# Reading the interface between a minibinder and a phytocyanin domain

A tyrosine, with a broad ring for packing and a hydroxyl for hydrogen bonding, sits on a strand of our target, a phytocyanin domain-containing protein from Heliantheae.

The target sequence: MANKNLCIFILVATIVAQATWVRSEEFIVGDEKGWDLGIDYTCWLSGKEFHFNDALVFKFKPGKHNVAALPDQASLDSCALDKAIFSLRACGRNTIYLAEGENYLTSSIGDDCKKGLKLIVTAKGPRPEGSEN

The starting minibinder, 92 residues long: QEELDLTEEQAPKFHMMLMQATRSLRKRGYEPKRRSEQQVIFEHKENPDDIVIVEPYIDPDTGELLAELEYYRNGRSTSDFYNANNEFLYRR

A model of the two together, with the target as the first chain:
Amino acid sequence: MANKNLCIFILVATIVAQATWVRSEEFIVGDEKGWDLGIDYTCWLSGKEFHFNDALVFKFKPGKHNVAALPDQASLDSCALDKAIFSLRACGRNTIYLAEGENYLTSSIGDDCKKGLKLIVTAKGPRPEGSEN
Amino acid sequence: QEELDLTEEQAPKFHMMLMQATRSLRKRGYEPKRRSEQQVIFEHKENPDDIVIVEPYIDPDTGELLAELEYYRNGRSTSDFYNANNEFLYRR
């Protein structure tokens, strides 16, 4: 059906879009472990500096997870998914760009949030020109 | 407006702009109450008739993707438009 073609288009477009983004850093969430239950992202966050417009790439098995953004700490703690600002498709790869300040991220698939699939990323203001180098 | 055909490059940028707008609106006492694929409706905690709708807008003169914040108060509406850098551009 058409769903496979849509996910293929998203992957191809993401690759092309990364080639044109010269003023943001890209981070693969969890590196090779990806976005999944049972992973402690504290170590992955350590030593990284995040800025406005940096990209986070979430990789997961299609259908298993997604990325959803919540408005505050309280909604993330309680998994108030009805308050989500957006929820992305579970296509196997989601990319978000960071807003300045705290970004409250989770998965709205199944019980992921209540099982602890959560990430809080604090982003500083814009990078100086040429920060990708 | 119902839905815009955002490109695959534009959609993630709108999501970032939406997170920025949400932070700003929450500081002013608004909470997100309802959402659709491209729109979030905020209500003021103390004045439920004070509503802001955030949605994508393509400037017809420049083609630039903007966040439109449409304020409904006292039976009237006005819209503020912000770019991807969270800079106010104009009001209508």

Every structure and binding effect here is predicted by computation, not measured. Each candidate makes one or more swaps in the template, the best binder so far.

## The first helix and first strand

What does P12I do in the binder's first helix?

Result: Predicted affinity falls. Proline rests against target Tyr97, and isoleucine reaches Thr95 and Ile96 as well. The added contacts do not explain the loss.

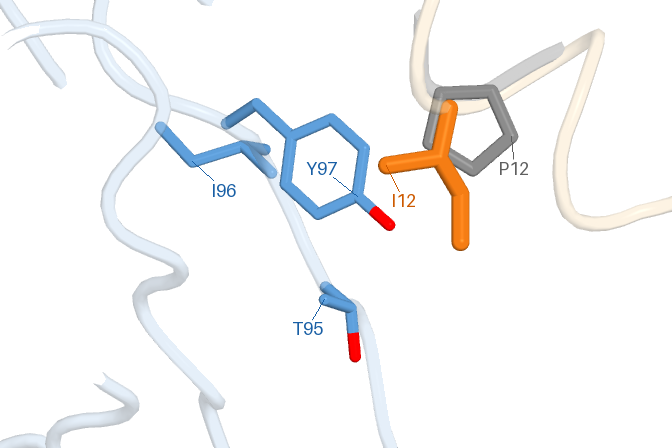
P12I beside target Thr95, Ile96 and Tyr97, with the old side chain gray, the new one orange and target residues blue. The close-ups each come from a single predicted structure, whose polar contacts are dashed; the text goes by what most predictions agree on, which may be fewer bonds.

How does E8D/R35S fare, shortening one side chain in the helix and one in the first strand?

Result: It outperforms in silico and becomes the template. Binder position 8 has no stable target contact either way. Serine keeps arginine's hydrogen bond to the target's Ala84 backbone but gives up the packing there and a bond to Ser87. Target Ile85 now meets binder Met19 instead of Leu18. Neither swap can be credited alone.

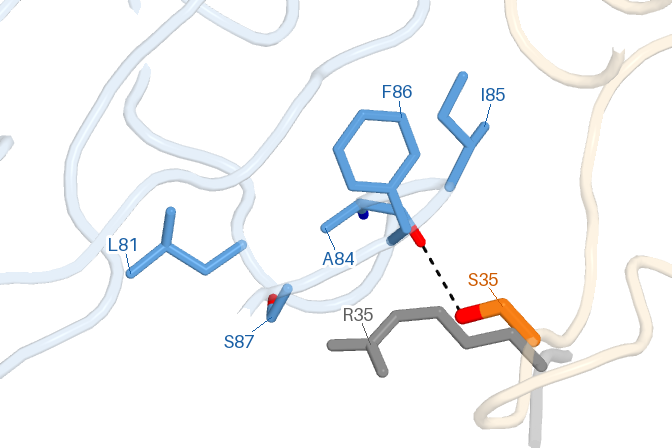
R35S with target Ala84, Ile85, Phe86 and Ser87.

## The middle of the helix

What happens when Q20F replaces an amide with an aromatic ring?

Result: Predicted affinity falls steeply. Glutamine lies against target Ala99, whereas phenylalanine only grazes Ala99 and Glu100. The rigid ring may be unable to settle where the flexible, polar chain does.

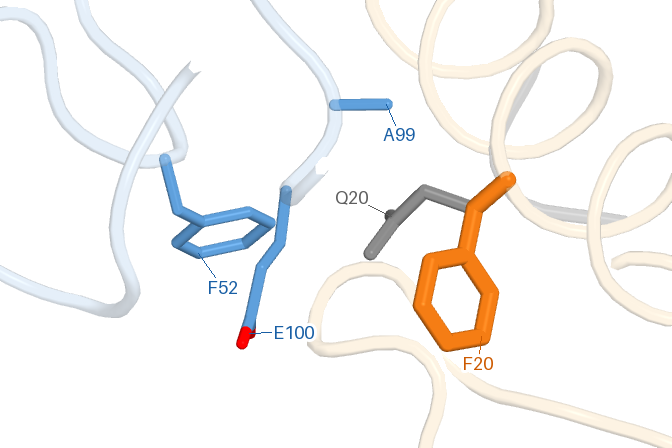
Q20F near target Phe52, Ala99 and Glu100.

And proline at the same position, Q20P?

Result: It too is predicted to impair binding severely. Proline scarcely reaches target Ala99, and binder Thr22 loses target Pro71. Lacking a backbone NH, proline may also distort the helix. Both replacements loosen the Ala99 contact, suggesting that glutamine's fit matters.

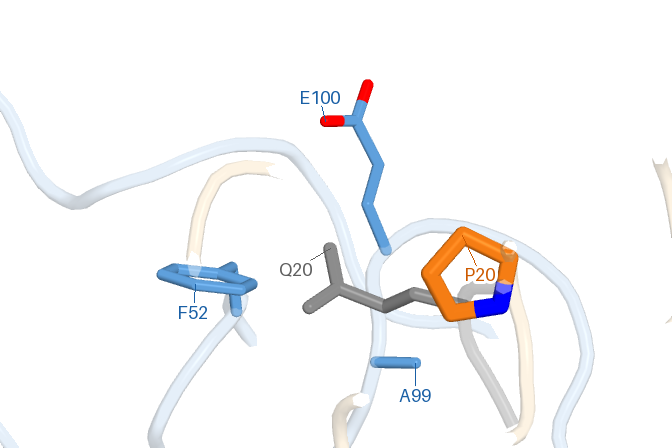
Q20P near target Phe52, Ala99 and Glu100.

What does M16T, a shorter and more polar side chain, bring?

Result: The candidate underperforms in silico. Methionine spans target Phe52, Asn53, Tyr97 and Leu98. Threonine touches Tyr97 and Ala99 and hydrogen-bonds to the Tyr97 backbone, while binder Lys13 lets go of target Asn53 and Tyr97. The new bond apparently cannot repay those losses.

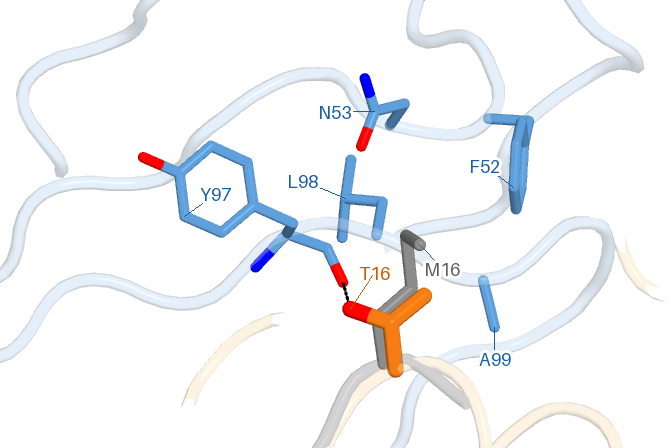
M16T among target Phe52, Asn53, Tyr97, Leu98 and Ala99.

## The strands and the rim

How does P32V play out in the first strand?

Result: It is predicted to improve binding and is carried forward. Valine keeps proline's contact with target Pro71 and adds packing and a backbone hydrogen bond with Lys83. Valine suits strands and has the backbone NH that proline lacks, which plausibly helps.

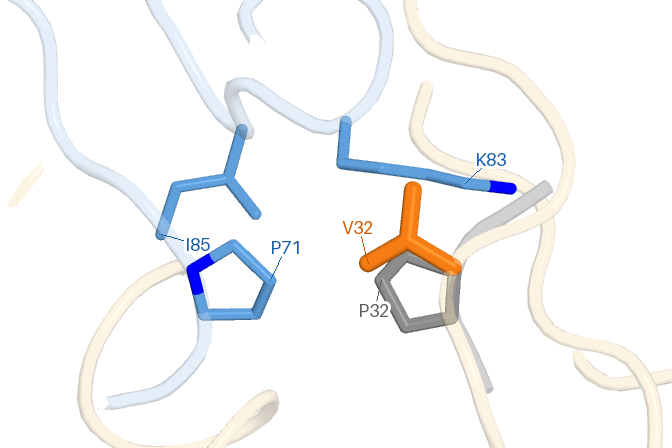
P32V with target Pro71, Lys83 and Ile85.

What follows from E9D/N85F, pairing a helix swap with a loop swap?

Result: Predicted affinity falls. Binder position 9 makes no lasting contact in either form. Binder Asn85 only skims the target, while phenylalanine settles against target Val22, Phe52 and Asn53. The binder shifts, its Met16 losing target Asn53 and Leu98 and its Arg26 losing target Pro71. Packing at the rim may come at the centre's expense, though the swaps are not separated.

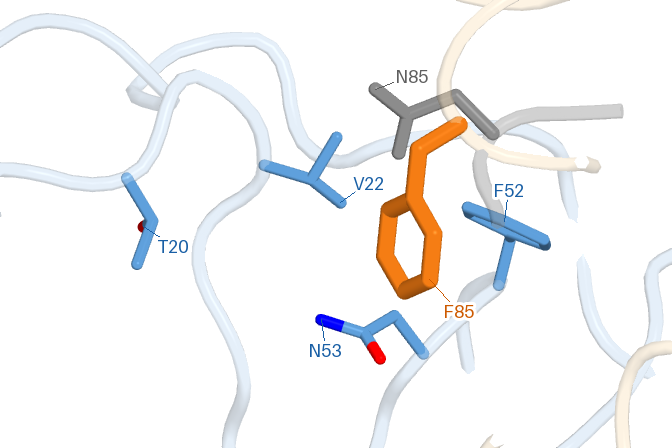
N85F beside target Thr20, Val22, Phe52 and Asn53.

What about R23L/R26E/V40Y, across the helix and second strand?

Result: It is predicted to diminish binding greatly, and the binder can no longer be placed reliably. In the template, binder Arg23 bonds to the target's Glu100 backbone, Arg26 pairs with target Asp72, and Val40 touches target Ile85. Removing positive charges near these acids is a plausible cause, but the bulky tyrosine could contribute.

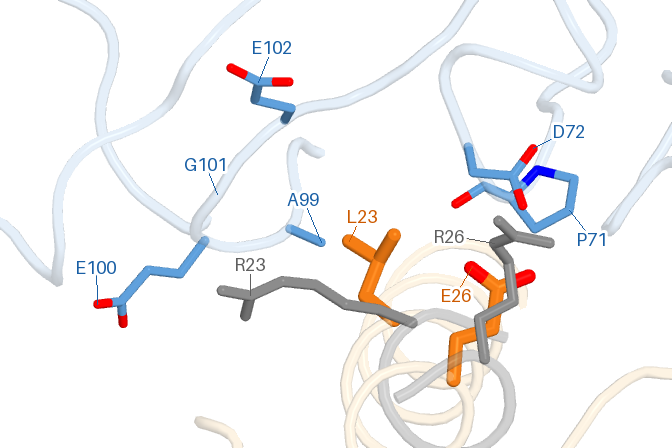
R23L and R26E with target Pro71, Asp72, Glu100 and Gly101.

Does it matter which cation the helix carries in K13R?

Result: Predicted affinity holds steady, and the template stays. Arginine reproduces lysine's hydrogen bond to target Asn53 and its packing against Tyr97, so either long, basic chain seems to serve.

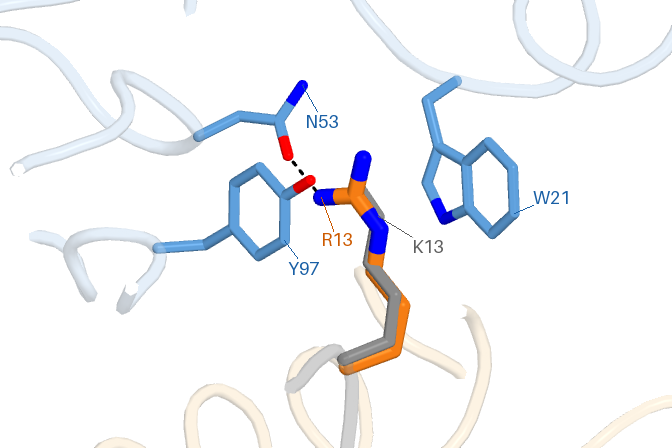
K13R near target Trp21, Asn53 and Tyr97.

What does N85R do in the loop?

Result: The candidate ties in silico and is not kept. Arginine reaches target Phe52 and Pro126. Meanwhile binder Met16 trades target Asn53 for Ala99, and binder Gln20 loses a hydrogen bond to the target's Glu100 backbone. Gains and losses may cancel.

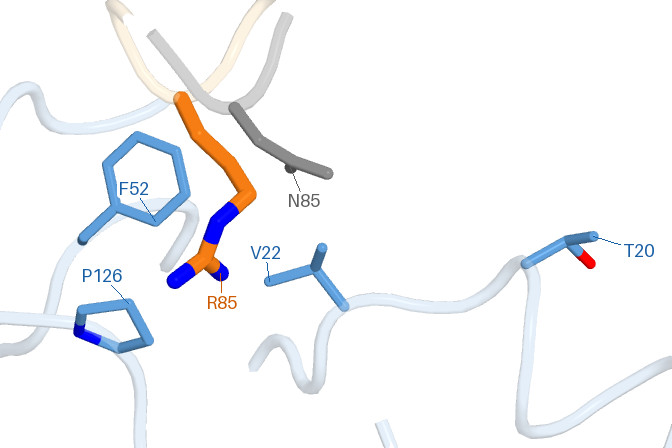
N85R with target Thr20, Val22, Phe52 and Pro126.

## Around target Ile85 and Phe86

How does M19F, one hydrophobic residue for another, fare in the helix?

Result: Predicted affinity falls sharply. Phenylalanine keeps methionine's contacts with target Ala69, Ile85 and Phe86 and adds Ala99, Asn103 and Leu105. However, binder Gln20 loses target Ala99 and Glu100, and binder Arg26 loses target Pro71. The ring may wedge its neighbours away from their partners.

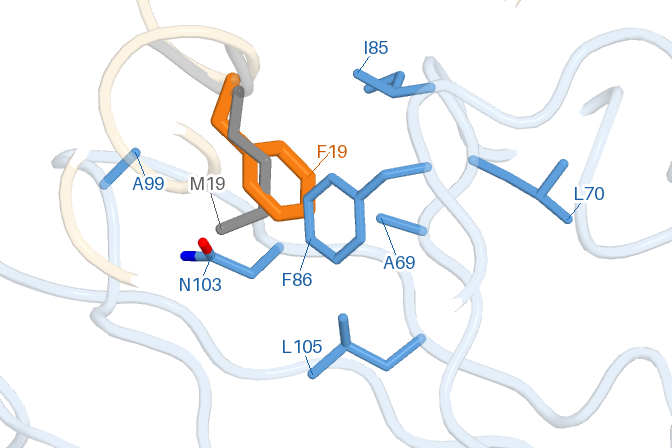
M19F among target Ala69, Ile85, Phe86, Ala99, Asn103 and Leu105.

What happens with V32Y on the first strand?

Result: It is predicted to impair binding. Tyrosine keeps target Pro71 and Lys83, reaches Ile85 and bonds to the Asp82 backbone. Yet the backbone bond to Lys83 disappears, and binder Thr22 loses target Ile85. Proline also lacks that Lys83 bond, which hints that it matters in this template.

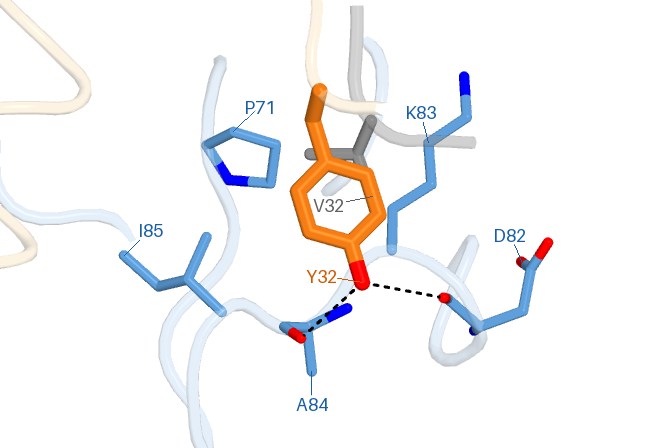
V32Y beside target Pro71, Asp82, Lys83 and Ile85.

## The helix face and its charged flanks

What comes of P12A/K13R/E37R, two helix swaps and a charge reversal in a loop?

Result: Predicted binding is essentially unchanged, so the template stands. Alanine still touches target Tyr97, binder Arg13 preserves lysine's contacts, and position 37 has no consistent partner with either charge. Binder Glu9 gains packing and a hydrogen bond with target Tyr97, without evident net benefit.

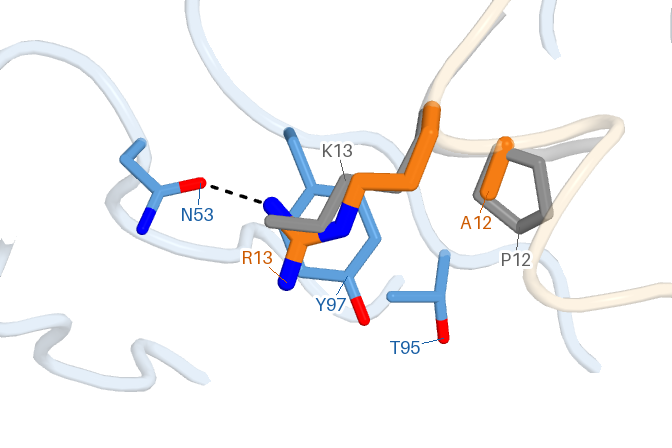
P12A and K13R near target Asn53, Thr95 and Tyr97.

How does the helix respond to H15L/R26E?

Result: The candidate underperforms badly in silico. Leucine, like histidine, lies against target Phe86. Glutamate, however, replaces the salt bridge to target Asp72 with two negative charges side by side, and binder Val40 loses target Ile85. Repulsion is the likely explanation, although R26E is never tested alone.

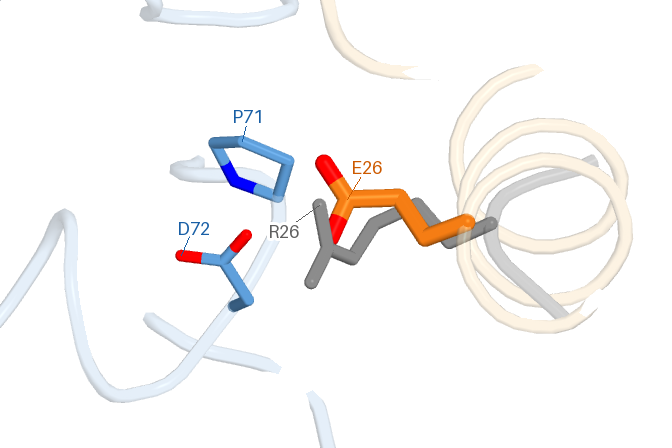
R26E with target Pro71 and Asp72.

What does K33R change on the first strand?

Result: Predicted affinity stays level, and the swap is not adopted. Lysine merely brushes target Lys83 and arginine finds no regular partner, so this side chain probably contributes little.

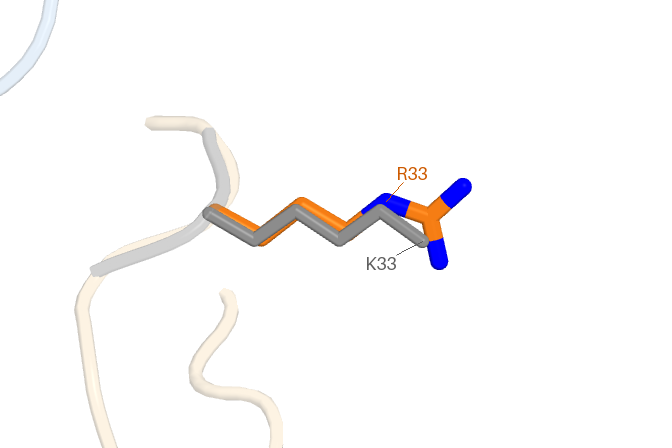
K33R, with no target residue near enough to draw.

What if M16F places a ring in the middle of the helix?

Result: It is predicted to diminish binding severely. Phenylalanine touches the same target residues as methionine, but binder Lys13 loses target Asn53 and Tyr97, and binder Val40 loses target Ile85. Threonine also dislodges Lys13, suggesting that methionine's flexible, unbranched chain fits this patch while accommodating its neighbour.

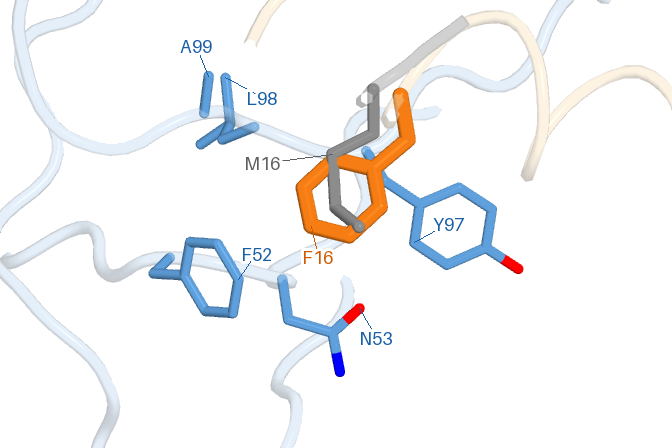
M16F among target Phe52, Asn53, Tyr97 and Leu98.

Where does P12A/R23K/V40L lead, changing the helix and second strand?

Result: It is predicted to boost binding and becomes the template. Alanine retains target Tyr97, and leucine retains target Ile85. Lysine lies along target Glu100 and Gly101 and bonds to the backbone of Glu102, where arginine uses that of Glu100. Binder His15 gains target Leu88, while binder Val32 loses target Pro71 and binder Ser35 loses its bond to target Ala84. No single swap can claim the gain.

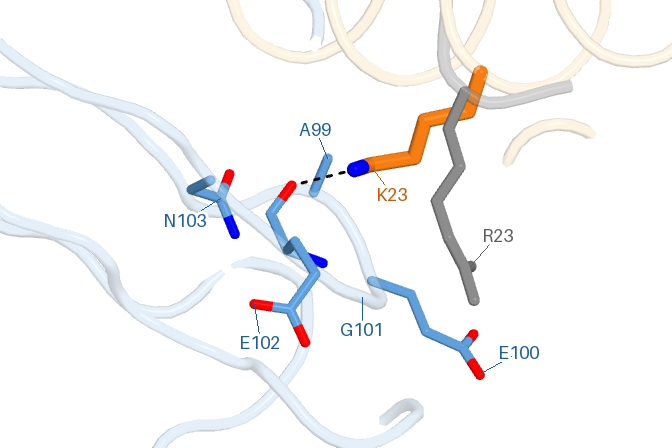
R23K beside target Glu100, Gly101 and Glu102.

## The whole interface

The best design carries E8D/P12A/R23K/P32V/R35S/V40L and far outperforms the start in silico, with a confidently modelled interface.

Its sequence: QEELDLTDEQAAKFHMMLMQATKSLRKRGYEVKRSSEQQLIFEHKENPDDIVIVEPYIDPDTGELLAELEYYRNGRSTSDFYNANNEFLYRR

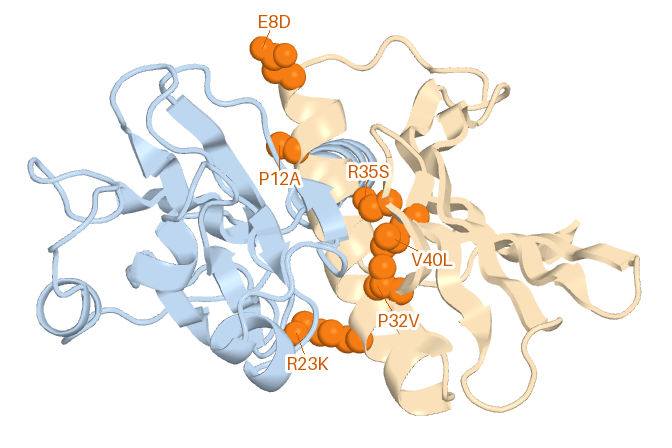
The final complex, with the target pale blue, the binder pale orange and side chains that differ from the start as orange spheres.

What, then, does this target want? The predictions favor a helix with flexible methionines at binder positions 16 and 19, the first against target Phe52, Tyr97 and Leu98, the second against Ala69, Ile85 and Phe86. They favor glutamine at 20, beside target Ala99. Basic side chains flank this centre: lysine or arginine at 13 for target Asn53, lysine at 23 for the backbone around target Glu102, and arginine at 26 for target Asp72.

Around these, the favored design has a small residue at binder position 12 against target Tyr97, valine at 32 against target Lys83, and serine at 35 and leucine at 40 by target Ile85.

The predictions disfavor aromatic rings at binder positions 16, 19, 20 and 32, isoleucine at 12, threonine at 16, proline at 20 and, probably, an acid at 26. Extra contacts alone are a poor guide here, since a swap that gains them often costs neighbouring residues theirs.